Tuning a minibinder against the CRAL-TRIO domain of SEC14-like protein 5

The target is the CRAL-TRIO domain of human SEC14-like protein 5.

Target sequence: PPALLEEFYAGGWHYQDIDGRPLYILRLGQMDTKGLMKAVGEEALLRHVLSVNEEGQKRCEGSTRQLGRPISSWTCLLDLEGLNMRHLWRPGVKALLRMIEVVEDNYPETLGRLLIVRAPRVFPVLWTLISPFINENTRRKFLIYSGSNYQGPGGLVDYLDREVIPDFLGGESVCNV

Starting minibinder, 77 residues: MSEEEKKKKQKKFVKEVAKAWKKAIKQVKKEGFELEMKYFILSIMAFQIKKLKEKGYDVKELIEVLEEFIDYIKENS

Every structure and outcome here comes from computational prediction, with nothing measured in an assay.

The first candidate is E31Q/F40I. Binder E31, in helix 1, forms a salt bridge with target R121, while F40, in helix 2, rests against target M85, L88, W89, V93 and L126. Predicted binding stays level, so the starting sequence remains the working design. Q31 only grazes the target and I40 keeps just L88, but binder I44 and F47 reach target L97, and binder K51 pairs with target E101. Those gains may offset the losses.

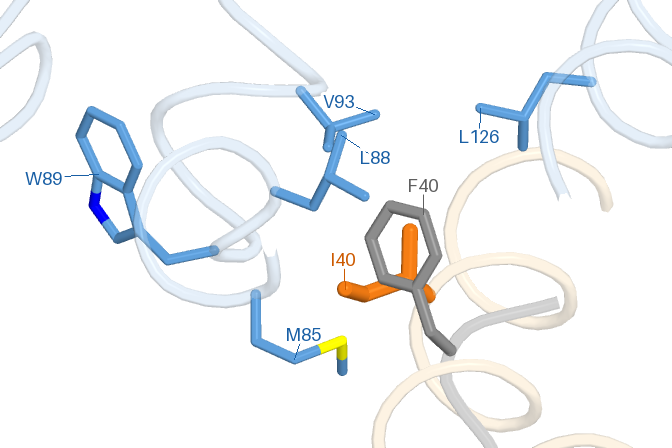
F40I beside target M85, L88, W89, V93 and L126, with the old side chain gray, the new one orange and target residues blue. In every panel, a dashed line is a polar contact in that particular model; the text goes by what most predictions agree on, which may be fewer bonds.

Next is A20N/E61L. A20, in helix 1, touches target P132, and E61, in helix 3, has no lasting contact. The pair has a neutral influence on modelled binding and is set aside. N20 keeps P132 and hydrogen bonds to the backbone of target T128, perhaps only repaying the cost of stripping water from its amide. L61 stays off the interface.

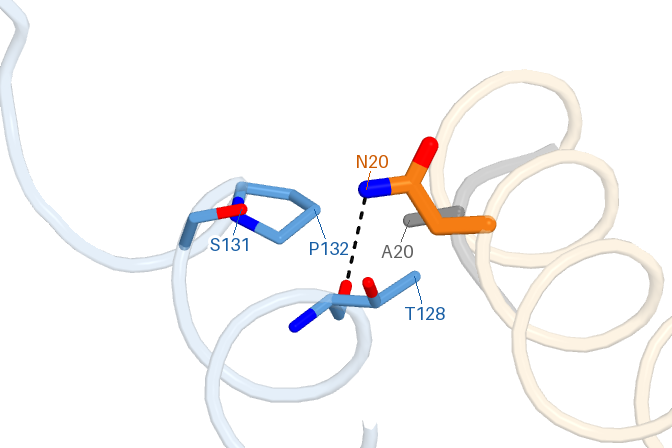
A20N with target T128, S131 and P132.

F33Y/I44F changes a loop residue lying against target R121, V122 and V125, and a helix 2 residue touching target V93 and L129. Should it be adopted, the target is expected to be held more weakly, so it is dropped. Y33 adds a hydrogen bond to the R121 backbone and F44 reaches target I130. However, binder E31 and G32 lose their links to R121, which pairs with binder E34 instead. That rearrangement may be costly, though neither mutation is tested alone.

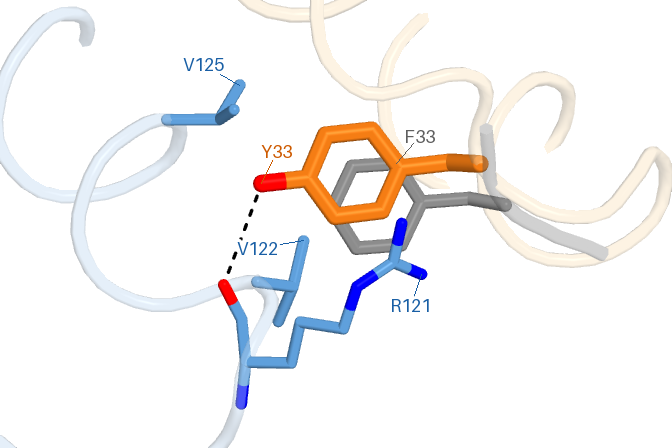
F33Y with target R121, V122 and V125.

I44W/F47W puts two tryptophans in helix 2, where I44 touches target V93 and L129 and F47 leans on target K94. The mutations spare predicted affinity and are not kept. W44 adds target I130 and F133 and W47 adds target R90, while binder F40 loses target L126. The larger rings seem to fit without any net benefit.

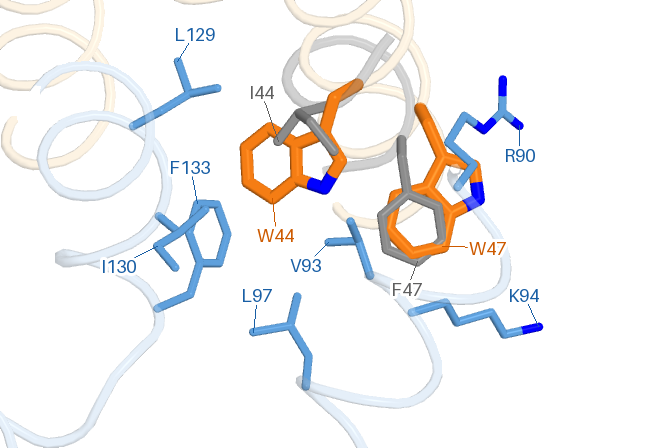
I44W/F47W with target R90, V93, K94, L97, L129, I130 and F133.

F40W/I41L alters F40, on the hydrophobic patch around target M85 and L88, and I41, which touches target V125. Computed binding resembles that of the working design, which stands. W40 hydrogen bonds to the L88 backbone and L41 spreads onto target V122 and L129, but binder M37 and I44 each give up some packing. This looks like an even trade.

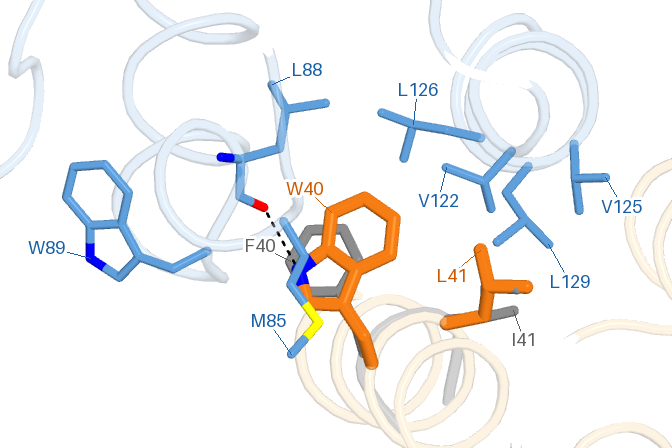
F40W/I41L with target M85, L88, W89, V122, V125, L126 and L129.

E36P/M37I/F40M/I44V reworks the early turns of helix 2, which cover a target surface including M85, L88, V93, V122 and L129. It likely leaves complex formation unaffected and is not carried forward. P36 and I37 still touch M85, M40 holds target L88 and L126, and V44 keeps L129. This stretch appears to accept varied nonpolar shapes, and proline is generally easiest to accommodate at the start of a helix.

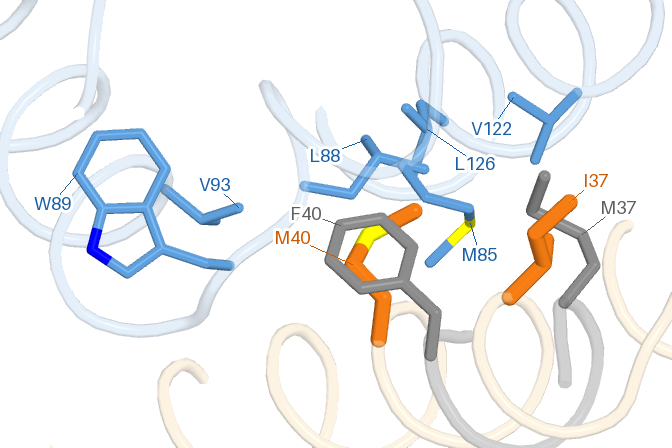
M37I/F40M with target M85, L88, W89, V93, V122 and L126.

F47T/K51F lies farther along helix 2, where F47 rests on target K94 and K51 has no stable partner. Predicted binding rises, and this becomes the working design. F51 settles against target L97, R98 and F133, while T47 touches target V93 and K94 and hydrogen bonds to R90. Binder E54 and K55 also gain salt bridges to target K94 and E101, respectively. Moving the ring one turn plausibly gives it a better hydrophobic seat, although either mutation could contribute.

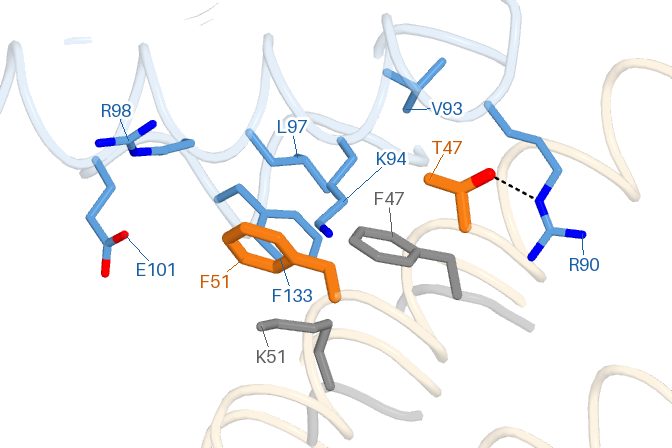
F47T/K51F with target R90, V93, K94, L97, R98, E101 and F133.

In I44V/A46F, the original isoleucine touches target V93 and L129, and the alanine just brushes target R90. The pair has a neutral influence on predicted binding and is left out. V44 keeps both partners and F46 lies against R90, but binder T47 loses its hydrogen bond to that arginine and binder K50 sits close to it. Like-charge repulsion may help cancel the added packing.

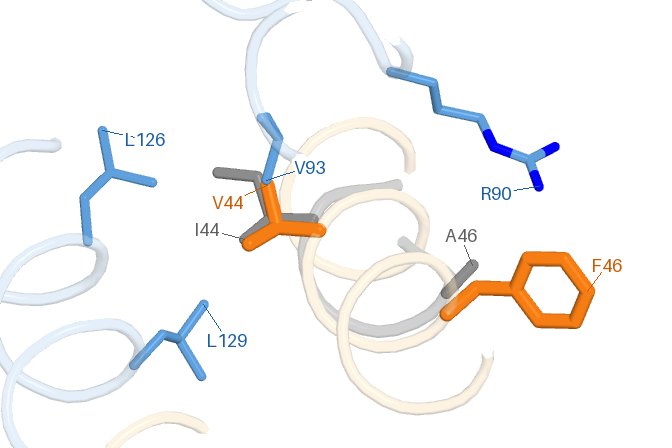
I44V/A46F with target R90, V93, L126 and L129.

Q48L/K50E also sits in helix 2. Q48 touches target F133 and hydrogen bonds to the backbone of target L129, while K50 skims target R90. With these mutations the target is expected to be held more tightly, and both join the working design. L48 nestles among target L97, L129 and F133, and E50 forms salt bridges with target R90 and K94. A nonpolar side chain on a greasy patch and an acid beside basic residues both make sense, but their shares cannot be separated.

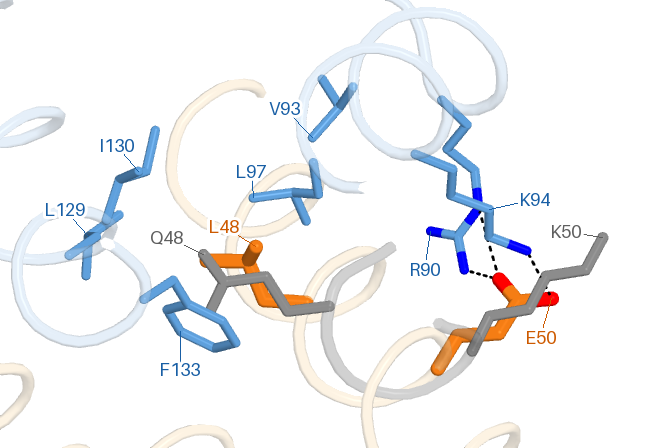
Q48L/K50E with target R90, V93, K94, L97, L129, I130 and F133.

F13H/K23I/Y39R/A46E spans two helices. In helix 1, F13 touches target P132 and F133, and K23 touches target T128. In helix 2, Y39 has no regular partner and A46 hardly reaches target R90. The mutations boost predicted affinity, and all four are kept. H13 hydrogen bonds to the P132 backbone, I23 stays on T128, R39 remains unengaged and E46 forms a salt bridge with R90. Better charge matching is a plausible reason, though E46 is never tested alone.

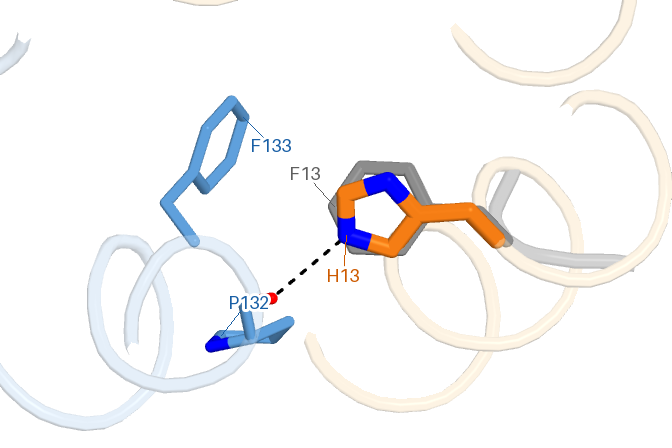
F13H with target P132 and F133.

E31A/F40M replaces the glutamate paired with target R121 and the ring now lying on target M85, L88 and L126. Modelled binding resembles that of the working design, which is retained. A31 lacks the salt bridge but keeps a backbone hydrogen bond to R121, and M40 covers the same residues as the ring. The bridge seems dispensable here.

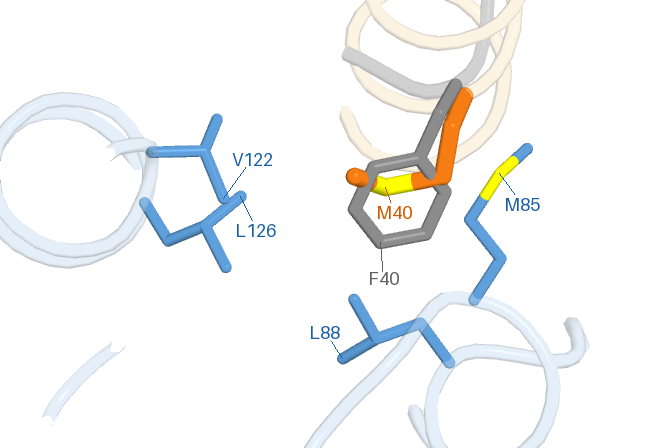
F40M with target M85, L88, V122 and L126.

E34S/F40M combines the same replacement of F40 with a change at loop residue E34, which makes no persistent contact. It likely leaves complex formation unaffected and is not adopted. S34 remains free, and M40 touches target M85, L88, V122 and L126. Flexible methionine again appears to be an adequate substitute for phenylalanine.

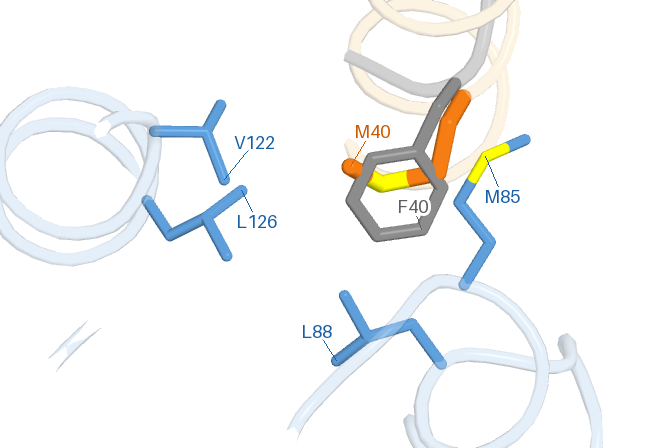
F40M beside target M85, L88, V122 and L126.

H13F/Q27E changes two hydrogen bonding residues in helix 1: H13 bonds to the backbone of target P132, and Q27 to target T128. Predicted binding stays level, and the working design is unchanged. F13 returns to target P132 and F133, while E27 preserves the bond to T128. This hints that histidine was not the main source of the earlier gain.

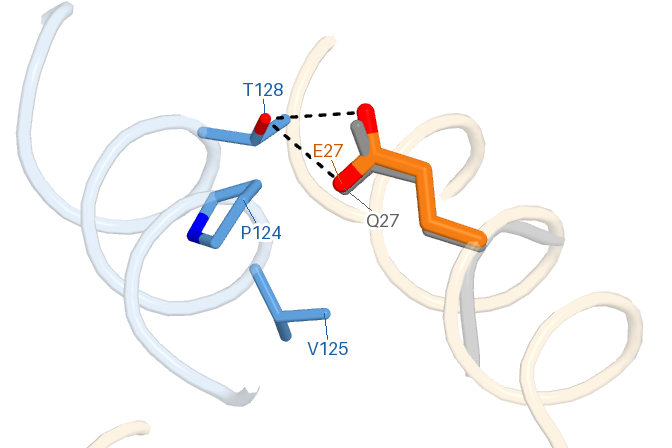
Q27E with target P124, V125 and T128.

In S43Y/T47Y, the serine lightly contacts target R90 and the threonine sits against target R90, V93 and K94. The pair strongly disfavors binding in the prediction and is discarded. Y43 takes over R90 and V93, Y47 shifts to target L97, and distant contacts go too, including the bond from binder H13 to target P132. Two large rings on adjacent turns probably crowd this face and change how the binder sits.

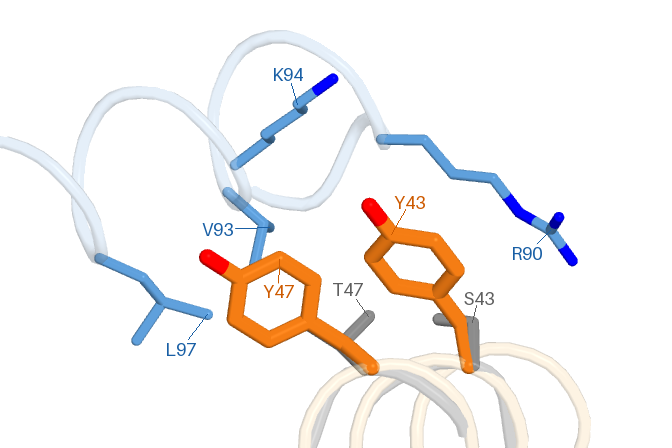
S43Y/T47Y with target R90, V93, K94 and L97, the old binder overlaid on the new pose.

A24F/E36I changes an alanine in helix 1 facing target T128 and L129, and a glutamate in helix 2 touching target M85. Should it be adopted, the target is expected to be held far more weakly, so it is rejected. I36 keeps M85 and F24 adds target V125, but binder I23 and Q27 lose T128. Since position 36 tolerated proline earlier, the likelier cause is F24 wedging helix 1 away from the target.

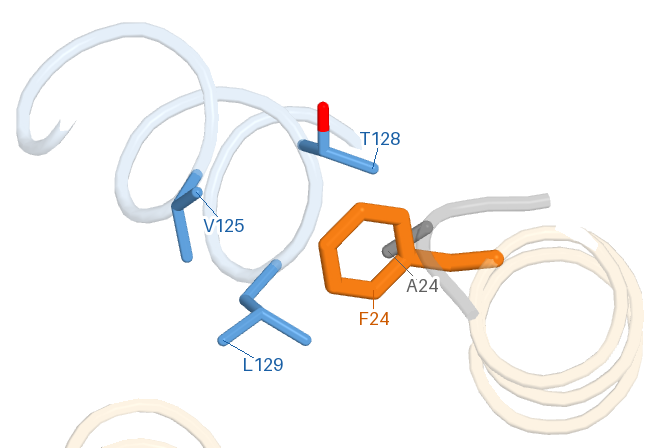
A24F with target V125, T128 and L129.

A20W/F40W enlarges A20, on target P132, and F40, on target M85, L88 and L126. The mutations spare computed affinity and are not retained. W20 adds target T128 and S131, and W40 extends to target L83, N84, P120 and V122 while leaving L88. Both sites appear to have room, but covering more surface brings no evident advantage.

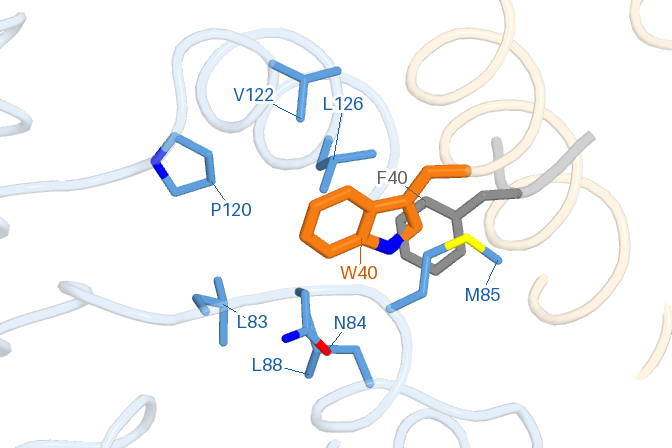
F40W with target L83, N84, M85, L88, P120, V122 and L126.

W21M/T47F involves W21 in helix 1, which lies on target L129 and hydrogen bonds to its backbone, and T47, against target R90, V93 and K94. Predicted binding trails that of the working design, which stays in place. M21 keeps the packing without the bond, F47 touches the same residues as threonine, and binder A24 and Q27 lose packing against target T128. Either the missing bond or the bulk at 47 could be responsible, and the contacts do not settle which.

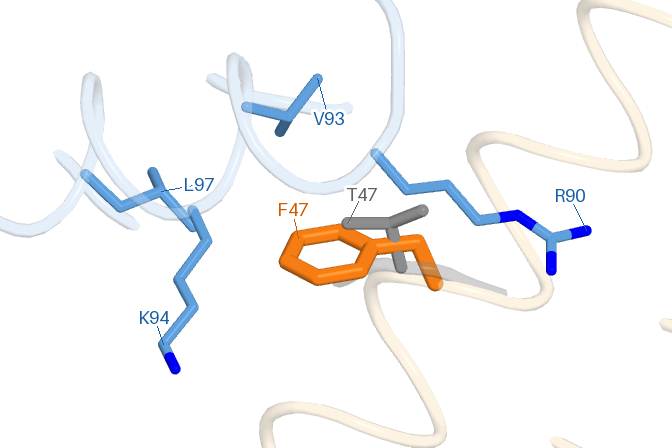
T47F with target R90, V93, K94 and L97.

E16W/L52M replaces a helix 1 glutamate paired with target R139 and a helix 2 leucine touching target F133. It likely leaves complex formation unaffected and is passed over. W16 lies against target P132 and R139, possibly making up for the salt bridge, and M52 maintains a nonpolar contact with F133.

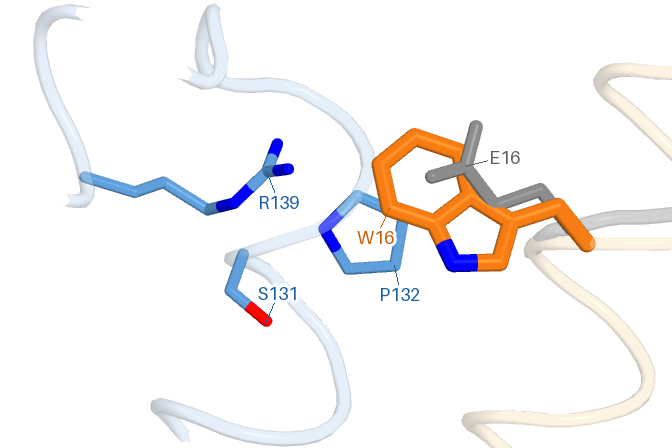
E16W with target S131, P132 and R139.

W21M/E31A/M37I/F40M changes residues that meet, in order, target L129, R121, V122 and the patch around M85. Predicted binding stays level, so the working design stands. M21 and I37 keep their packing partners, A31 retains its backbone bond, and M40 covers target M85, L88 and V122. Tolerance of W21M here points to T47F as the likelier liability in W21M/T47F, although the accompanying mutations leave some doubt.

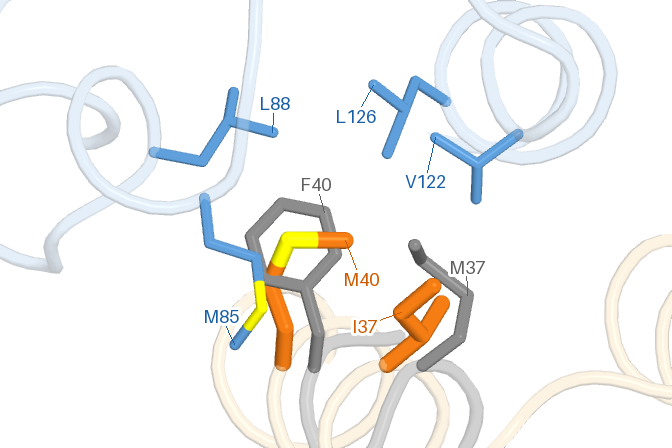
M37I/F40M with target M85, L88, V122 and L126.

The best design overall carries F13H/K23I/Y39R/A46E/F47T/Q48L/K50E/K51F. It is predicted to bind far better than the start, and its interface is modelled with confidence.

Final sequence: MSEEEKKKKQKKHVKEVAKAWKIAIKQVKKEGFELEMKRFILSIMETLIEFLKEKGYDVKELIEVLEEFIDYIKENS

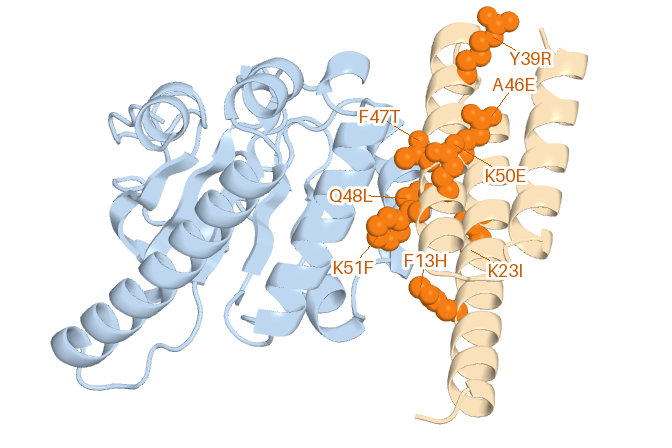
The whole final complex, with the target pale blue, the binder pale orange and side chains that differ from the start as orange spheres.

Against this target, the predictions favor a hydrophobic center bordered by matching charges. Binder L48, F51 and L52 supply nonpolar side chains for the patch formed by target L97, L129 and F133, supported by binder V17, W21, I44 and M45. Acids at binder positions 46, 50 and 54 suit target R90 and K94, and binder K55 complements target E101. The gains came from grouped mutations, so the overall pattern is better supported than any single residue.

Binder positions 37, 40, 41 and 44 accept various nonpolar side chains in the models without clear benefit, and the salt bridges from binder E16 and E31 look optional. The predictions favor keeping small residues where the helices seem to approach the target closely, namely alanine at 24, serine at 43 and threonine at 47. They argue against aromatic rings at those positions and against the F33Y/I44F combination.